Engineer: The target is damage-inducible protein DinB, with this sequence: MIDGACVRLLARYNRWQNQNIVGTAATLAEAERRRDRGAFFGSIHGTLSHLVWADGMWTSRLVPDAPRPPGGVAESATLYPDWDDLVARRAVLDERLVAFADAIDDGWLTGDLVWFSGAAGRELRQPRWRTILHVFNHQTHHRGQVHAMLTQAGARPGDTDLMLMPE

The starting nanobody, numbered sequentially along its chain, is: QVQLQESGGGLVQAGGSLRLSCAASGRTFRILIMGWYRQAPGKERELVATIYRGGVADYADSVRGRFTIARDNAKNTVYLQMNSLNPEDTAVYYCNALRKIGPGYNFKDYWGQGTQVTVSS

Predicted starting complex, target first:
Amino acid sequence: MIDGACVRLLARYNRWQNQNIVGTAATLAEAERRRDRGAFFGSIHGTLSHLVWADGMWTSRLVPDAPRPPGGVAESATLYPDWDDLVARRAVLDERLVAFADAIDDGWLTGDLVWFSGAAGRELRQPRWRTILHVFNHQTHHRGQVHAMLTQAGARPGDTDLMLMPE
Amino acid sequence: QVQLQESGGGLVQAGGSLRLSCAASGRTFRILIMGWYRQAPGKERELVATIYRGGVADYADSVRGRFTIARDNAKNTVYLQMNSLNPEDTAVYYCNALRKIGPGYNFKDYWGQGTQVTVSS
Repeated sequence: MIDGACVRLLARYNRWQNQNIVGTAATLAEAERRRDRGAFFGSIHGTLSHLVWADGMWTSRLVPDAPRPPGGVAESATLYPDWDDLVARRAVLDERLVAFADAIDDGWLTGDLVWFSGAAGRELRQPRWRTILHVFNHQTHHRGQVHAMLTQAGARPGDTDLMLMPE
Repeated sequence: QVQLQESGGGLVQAGGSLRLSCAASGRTFRILIMGWYRQAPGKERELVATIYRGGVADYADSVRGRFTIARDNAKNTVYLQMNSLNPEDTAVYYCNALRKIGPGYNFKDYWGQGTQVTVSS
């Protein structure tokens, strides 16, 4: 089980790394961000669009009254076609996740989340701490794909080691 | 600088409808996300709906299917159509805009003064 302190740390690490990845991607021309590089979601932009959609969907399940994005996995890579709008959405989600992490306690984390999973095609039930762990693990997974595409494009992302996070 | 002016609030009976408007003025071309929040007495402010420049909208579950957010780019105005209102929708409704103020994660929130919506039973 991960506790509230772990969730607070992971939320801040996630924000720091999204600033790193998005800031690096912003140094590329738009065409380079959209170029299909063979990633699961094709491009840097498509992978980041999927991440924004997925985090929006998870926060709608975990955070009371958080808004839910439209569409499903199939639409996610193309849902947010404008770069500046995508970055703004990423920033809002990062701050929402930090605020959420600061508000929860360990008792809440052991309770169940019940939701409809588009991927499974059915209702699922899991402890909230496992679903939150998945959110941060999923973010790191796809940021790894973006990091690889950035270096292939000649960009140089910053540090990724958690122990180097400022503050 | 961005100024936001809400209008359209008022008193309505349960089951009724209202349409809120929020007109933005100033540096509106850098406004990327607009939205509506609400705050009932004794409660925290909560998000109701957001819409970004390209028209993709998100809704809180408590209003999904009853409320519709829309944006009129020609008037720099965002609307909230509120249908099937119930007393739990009673709150001050605030317009919000997120403007890009620099490269990277450099954004600033702007808020309107709020408009009261009261739903009587």

Analyst: Every structure and binding outcome here comes from prediction, with nothing measured.

Engineer: The first round makes L32N in the binder's CDR1 and R53L in CDR2. L32 rests against the target's D84 and A88, while R53 forms salt bridges with its D82 and D85. What happens?

Analyst: Predicted affinity decreases sharply, and no reliable binding pose emerges. Losing a positive charge beside those aspartates may be costly, though either substitution could be responsible.

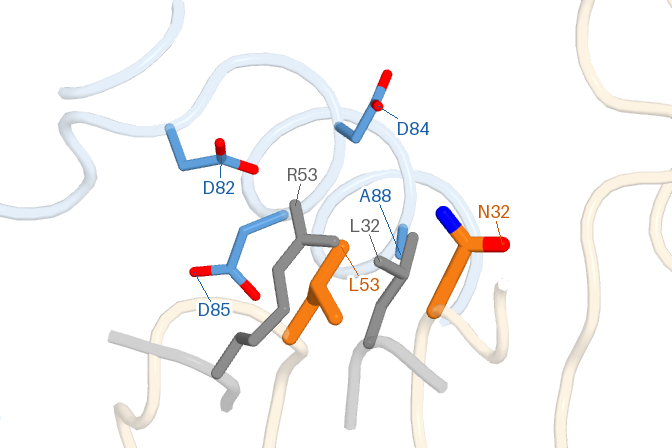
L32N and R53L near target D82, D84, D85 and A88, with old side chains gray, new ones orange and target residues blue. Here and below, any dashes link polar atoms that lie close in one sampled model; a bond that most other predictions lack is treated as absent in the text.

Engineer: Back on the starting design, what about L32R with D58E? D58, in CDR2, touches the target's P67 and R68 and pairs with its R89.

Analyst: This is expected to be a much stronger binder and becomes the current lead. R32 retains the leucine's packing and takes over the salt bridges to target D82 and D85 from the binder's R53. E58 keeps the bridge to R89, packs against R68 and P69, and hydrogen-bonds to Y80. Both longer side chains seem to reach complementary partners, so the credit can't be divided.

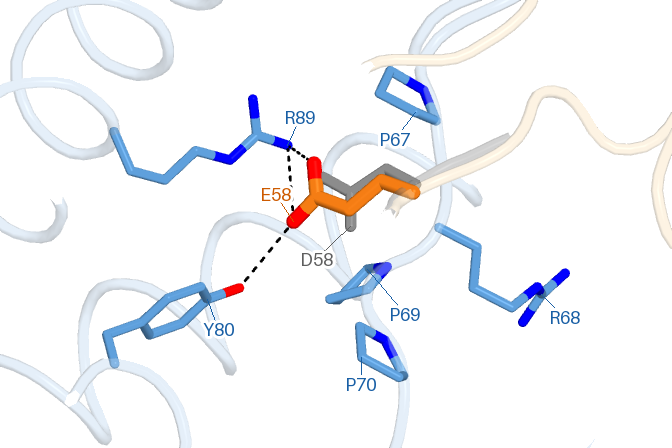
D58E among target P67, R68, P69, Y80 and R89.

Engineer: Next come R53H and Y105Q. R53 now only grazes target D85. Y105, in CDR3, lies against the target's N18, Q19, V22, R90, A91 and D94, hydrogen-bonding to D94.

Analyst: The variant ranks lower. H53 is just as peripheral, while Q105 retains only Q19 and V22. Glutamine probably can't cover the helical surface that the broad ring does, though the histidine may contribute too.

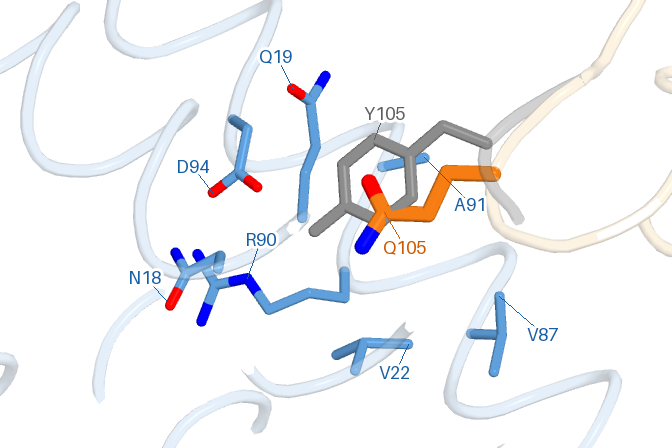
Y105Q with target N18, Q19, V22, R90, A91 and D94.

Engineer: How do I33N and G104N fare? I33, in CDR1, packs against target A88, and G104, in CDR3, brushes target V87.

Analyst: Together they are predicted to be very damaging. N33 finds no stable partner, N104 only skims the target's G23 and V87, and the binder's Y105 loses R90. Lost nonpolar packing could matter, as could a loop that needs glycine's flexibility.

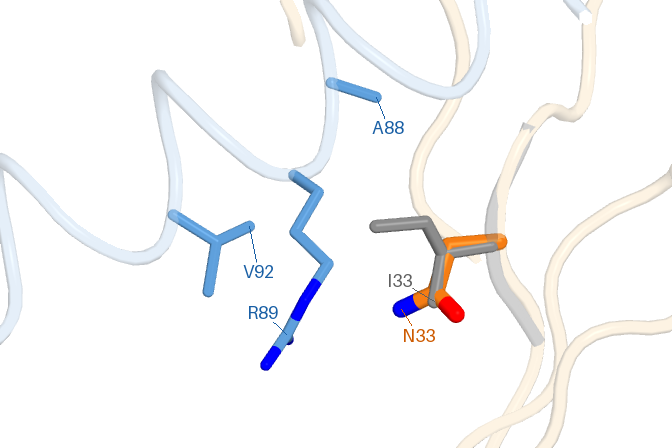
I33N beside target A88, R89 and V92.

Engineer: Suppose G104L is paired with R32F, replacing the arginine that bridges target D82 and D85.

Analyst: That ranks far lower. F32 makes no lasting contact, and L104 settles against target G23. The binder's R53 picks up salt bridges to D82 and D84, but its I33 loses A88 and its Y105 again loses R90. Phenylalanine likely suits the acidic patch poorly, and a side chain at 104 may disturb its neighbour.

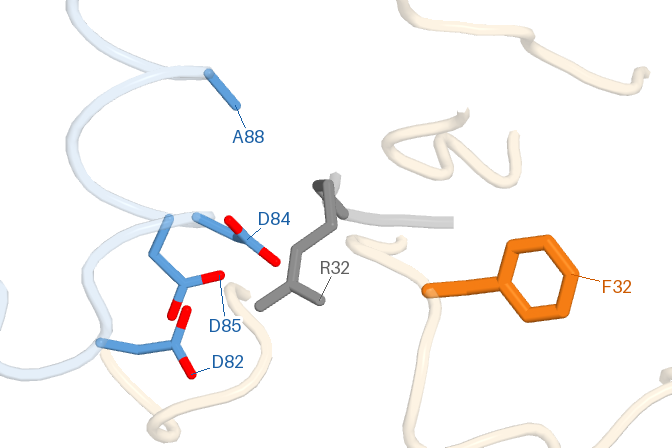
R32F near target D82, D84, D85 and A88.

Engineer: And R32E with Y105I? That changes the arginine at the target's aspartates and the tyrosine bonded to its D94.

Analyst: A far weaker binder is expected, with no dependable pose. Glutamate would face like charges, and isoleucine has neither the ring nor the hydroxyl of tyrosine. Either might be enough.

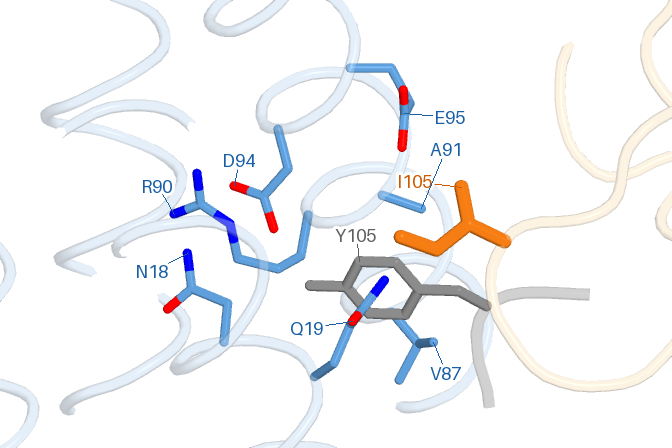
Y105I near target N18, Q19, R90, A91 and D94.

Engineer: This round combines E58R and L98W. E58 pairs with target R89 and contacts R68, P69 and Y80. L98, in CDR3, sits at the fringe of target A88 and V92.

Analyst: Predicted affinity decreases steeply, and the complex has no trustworthy arrangement. An arginine near the target's R68 and R89 would presumably be repelled, and tryptophan may be too bulky at 98.

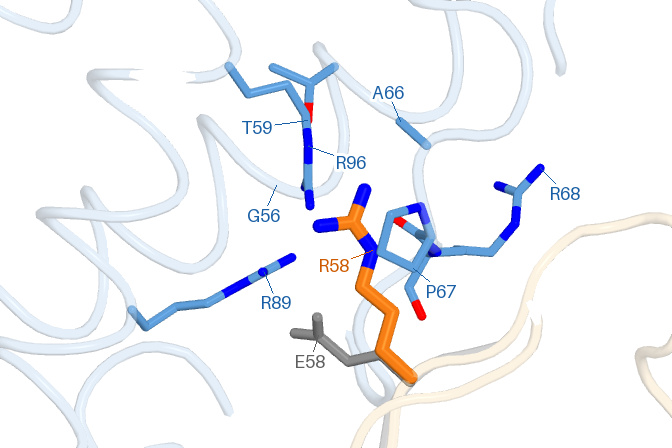
E58R, overlaid on the earlier design's pose, near target P67, R68 and R89.

Engineer: What about I33D and Y52L? I33 leans on target A88. Y52, in CDR2, packs against target D85 and R89 and hydrogen-bonds to R89.

Analyst: The pair ranks far higher and becomes the current lead. D33 trades the A88 contact for a salt bridge with R89, and L52 fits against Y80, D85 and R89. The binder's E58 gains packing on R89 but loses its hydrogen bond to Y80. The new charge pair might help, or leucine might fit better than the larger ring; this round can't separate them.

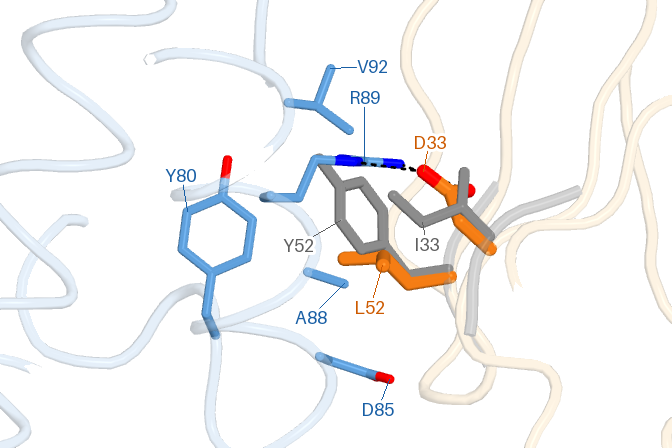
Y52L and I33D with target Y80, D85, A88 and R89.

Engineer: Now R32M alone. R32 still bridges target D82 and D85 and packs against D84 and A88.

Analyst: The substitution is predicted to be severely damaging, leaving no credible pose. Methionine is long and flexible but lacks a charged or hydrogen-bond-donating tip, which suggests that this lead depends on polar contact with the aspartates.

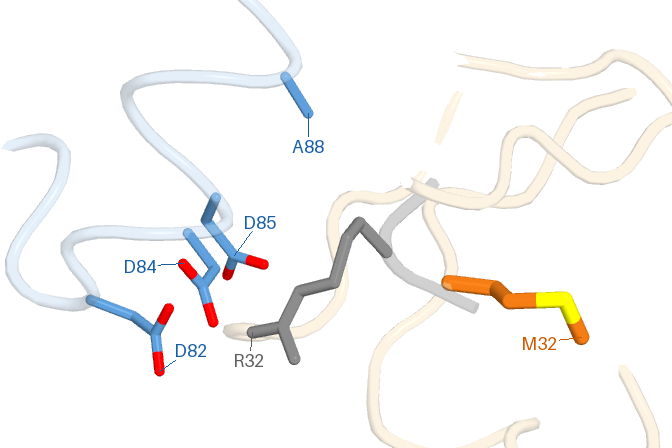
R32M, overlaid on the earlier design's pose, near target D82, D84, D85 and A88.

Engineer: What if that arginine changes through R32Y, along with R53H at the edge of target D85?

Analyst: This ranks much lower, and its placement is uncertain. Tyrosine can donate a hydrogen bond, but its rigid ring may not present it to the aspartates. The histidine's share is unknown.

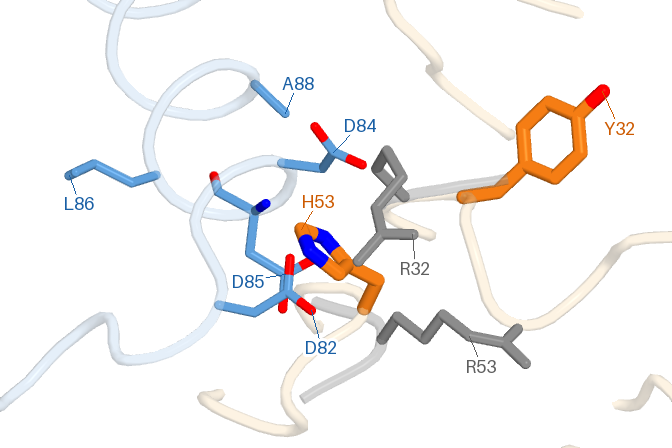
R32Y and R53H, overlaid on the earlier design's pose, near target D82, D84 and D85.

Engineer: Then R53I and Y105D. R53 hardly meets target D85, whereas Y105 spans the target's helices from N18 to D94.

Analyst: Predicted affinity decreases greatly, with no convincing pose. Aspartate would give up the ring's packing and bring a negative charge near target D94. That seems the likelier cause, although R53I isn't isolated.

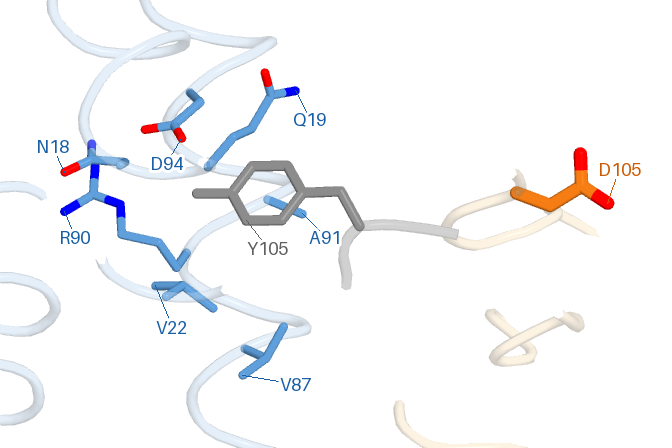
Y105D, overlaid on the earlier design's pose, near target N18, Q19, V22, A91 and D94.

Engineer: How about Y59W with L98R? Y59, in CDR2, makes a backbone-to-backbone hydrogen bond with target R68, and L98 lightly touches target A88 and V92.

Analyst: The result is expected to be a much weaker binder, without a settled pose. The contacts don't explain it well, since tryptophan could keep a backbone bond. Arginine may be unwelcome beside those nonpolar residues.

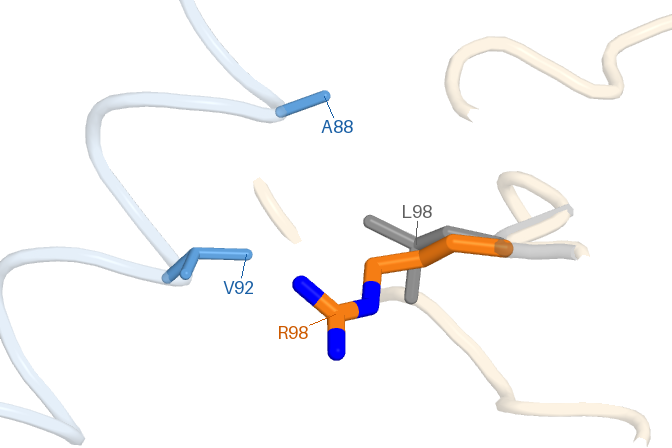
L98R, overlaid on the earlier design's pose, beside target A88 and V92.

Engineer: G54Y and V56E are both in CDR2. G54 has a backbone hydrogen bond to target D85, and V56 nestles against target P70, L79 and Y80.

Analyst: They rank far lower. Y54 keeps the backbone bond and adds packing on D82, but E56 holds only P70. The binder's E58 regains its bond to Y80 while losing packing on R89, and its Y105 loses R90. A charge probably suits valine's hydrophobic niche poorly, and replacing glycine may strain the loop.

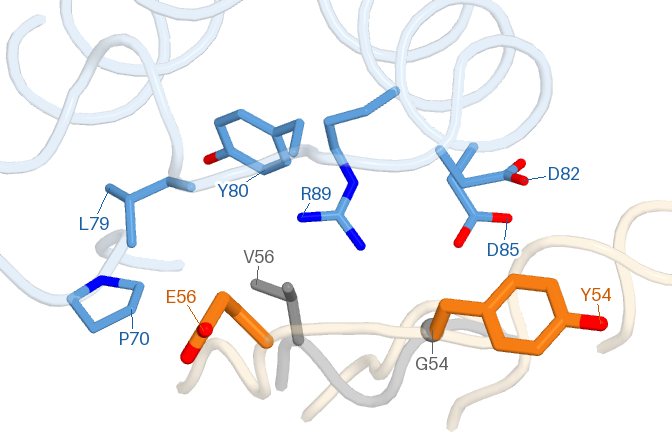
V56E and G54Y with target P70, L79, Y80, D82 and D85.

Engineer: What does L52T do by itself? The leucine contacts target Y80, D85 and R89.

Analyst: It is predicted to be tolerated, with no real gain, so the current lead stays. T52 keeps D85 and R89 but lets go of Y80, which the binder's E58 now hydrogen-bonds. A compact side chain seems sufficient here.

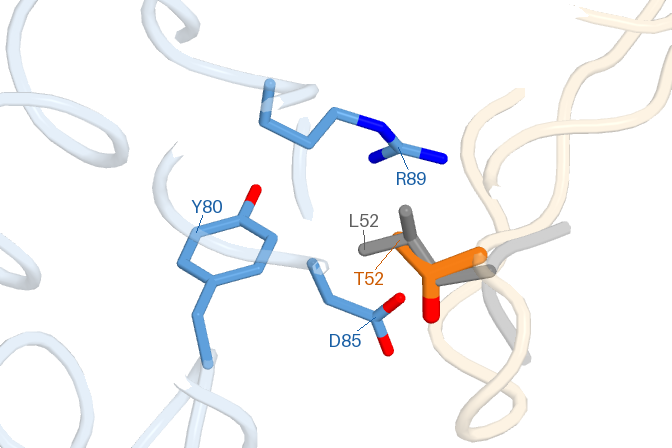
L52T with target Y80, D85 and R89.

Engineer: And R53K, where the arginine just brushes target D85?

Analyst: Predicted affinity is about the same, and the substitution isn't kept. Lysine is equally distant and preserves the charge, so arginine's particular shape appears unimportant here.

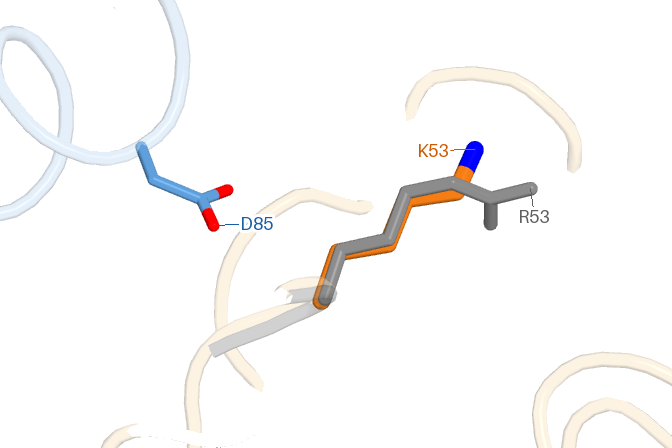
R53K beside target D85.

Engineer: Next are R32Q and D33E. R32 forms salt bridges with target D82 and D85, and D33 with target R89.

Analyst: The variant ranks about level with the current lead, which stays. Q32 hydrogen-bonds to D82 and D85 and still packs against D84 and A88, while E33 retains the bridge to R89. The binder's R53 adds a backbone bond to D85, and its K100 packs on D84. In this pairing, a flexible hydrogen-bond donor apparently stands in for the charge at 32.

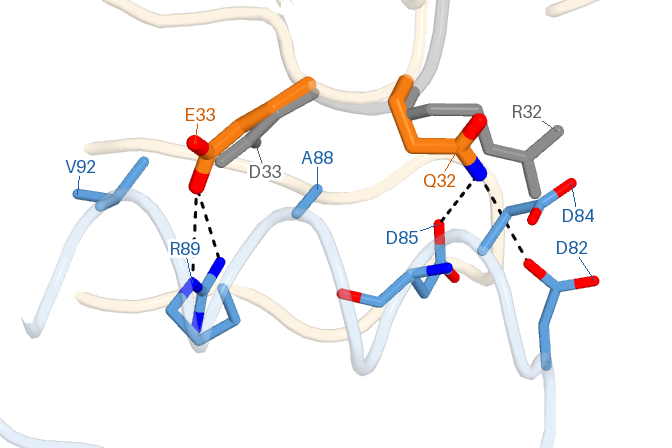
R32Q and D33E with target D82, D84, D85, A88 and R89.

Engineer: D33I restores the starting residue in place of the aspartate paired with target R89. How does it do?

Analyst: It is predicted to be advantageous and becomes the current lead. I33 packs against A88 again. Nonpolar contact seems worth more here than the salt bridge, perhaps because the binder's E58 already pairs with R89. This also points to Y52L as the source of the earlier gain, since it is now the only difference from the second round's lead.

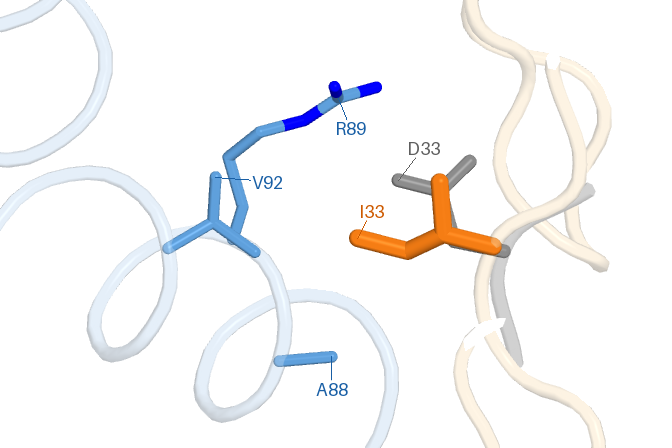
D33I with target A88, R89 and V92.

Engineer: What about R32S with L52A? R32 engages target D82, D84, D85 and A88, and L52 touches target Y80, D85 and R89.

Analyst: A weaker binder is expected. S32 only grazes A88, and A52 keeps just D85. The binder's I33 gains R89 and its E58 bonds to Y80, but its V56 loses L79. Both new side chains are probably too short to replace what was there.

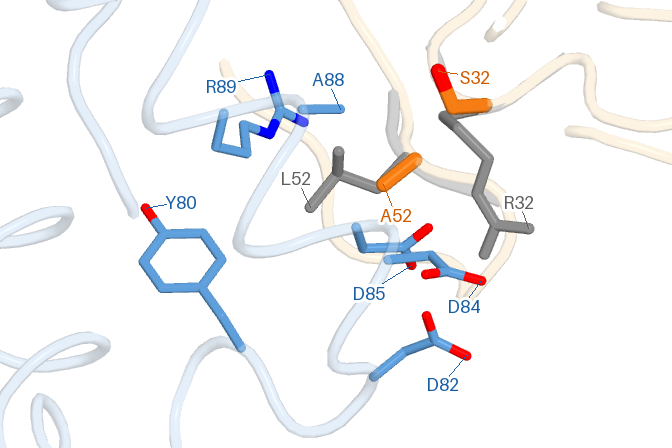
R32S and L52A with target Y80, D82, D85, A88 and R89.

Engineer: Which design is best overall?

Analyst: The one carrying L32R, Y52L and D58E, with isoleucine back at 33. It is expected to be a far stronger binder than the starting design, and its interface is confidently predicted: QVQLQESGGGLVQAGGSLRLSCAASGRTFRIRIMGWYRQAPGKERELVATILRGGVAEYADSVRGRFTIARDNAKNTVYLQMNSLNPEDTAVYYCNALRKIGPGYNFKDYWGQGTQVTVSS

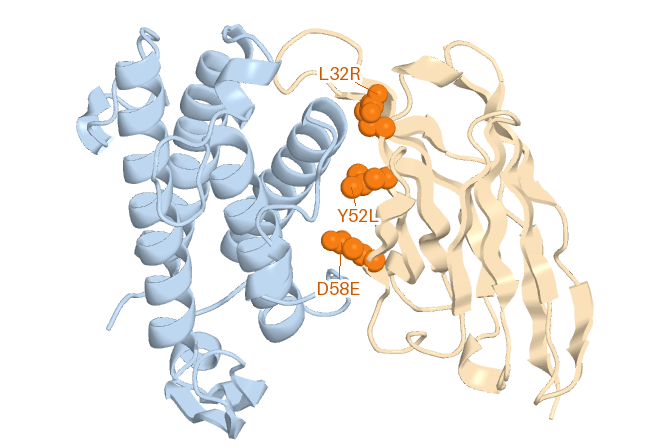
The whole final complex, with the target pale blue, the binder pale orange and side chains that differ from the start as orange spheres.

Engineer: So what does this target want from a binder?

Analyst: The predictions favor a long, flexible hydrogen-bond donor at binder position 32, facing target D82 and D85: arginine, or possibly glutamine. Around target R89, they favor an acid at 58 and a compact residue at 52, with leucine or threonine preferred to tyrosine. Isoleucine at 33 covers target A88, valine at 56 fits P70 and L79, and tyrosine at 105 spans the helices while bonding to D94. The binder's K100 and F107, never varied, add a salt bridge to target D84 and packing on V87, A88 and A91. Position 53 accepts arginine or lysine.

The predictions argue against replacing R32 with nonpolar, aromatic, acidic or very short residues, reversing the charge at 58, charging 56 or losing the ring at 105. Enlarging G54, Y59, L98 or G104 also looks risky. Apart from R32M, these warnings rest on paired substitutions, so blame for any one position remains an inference.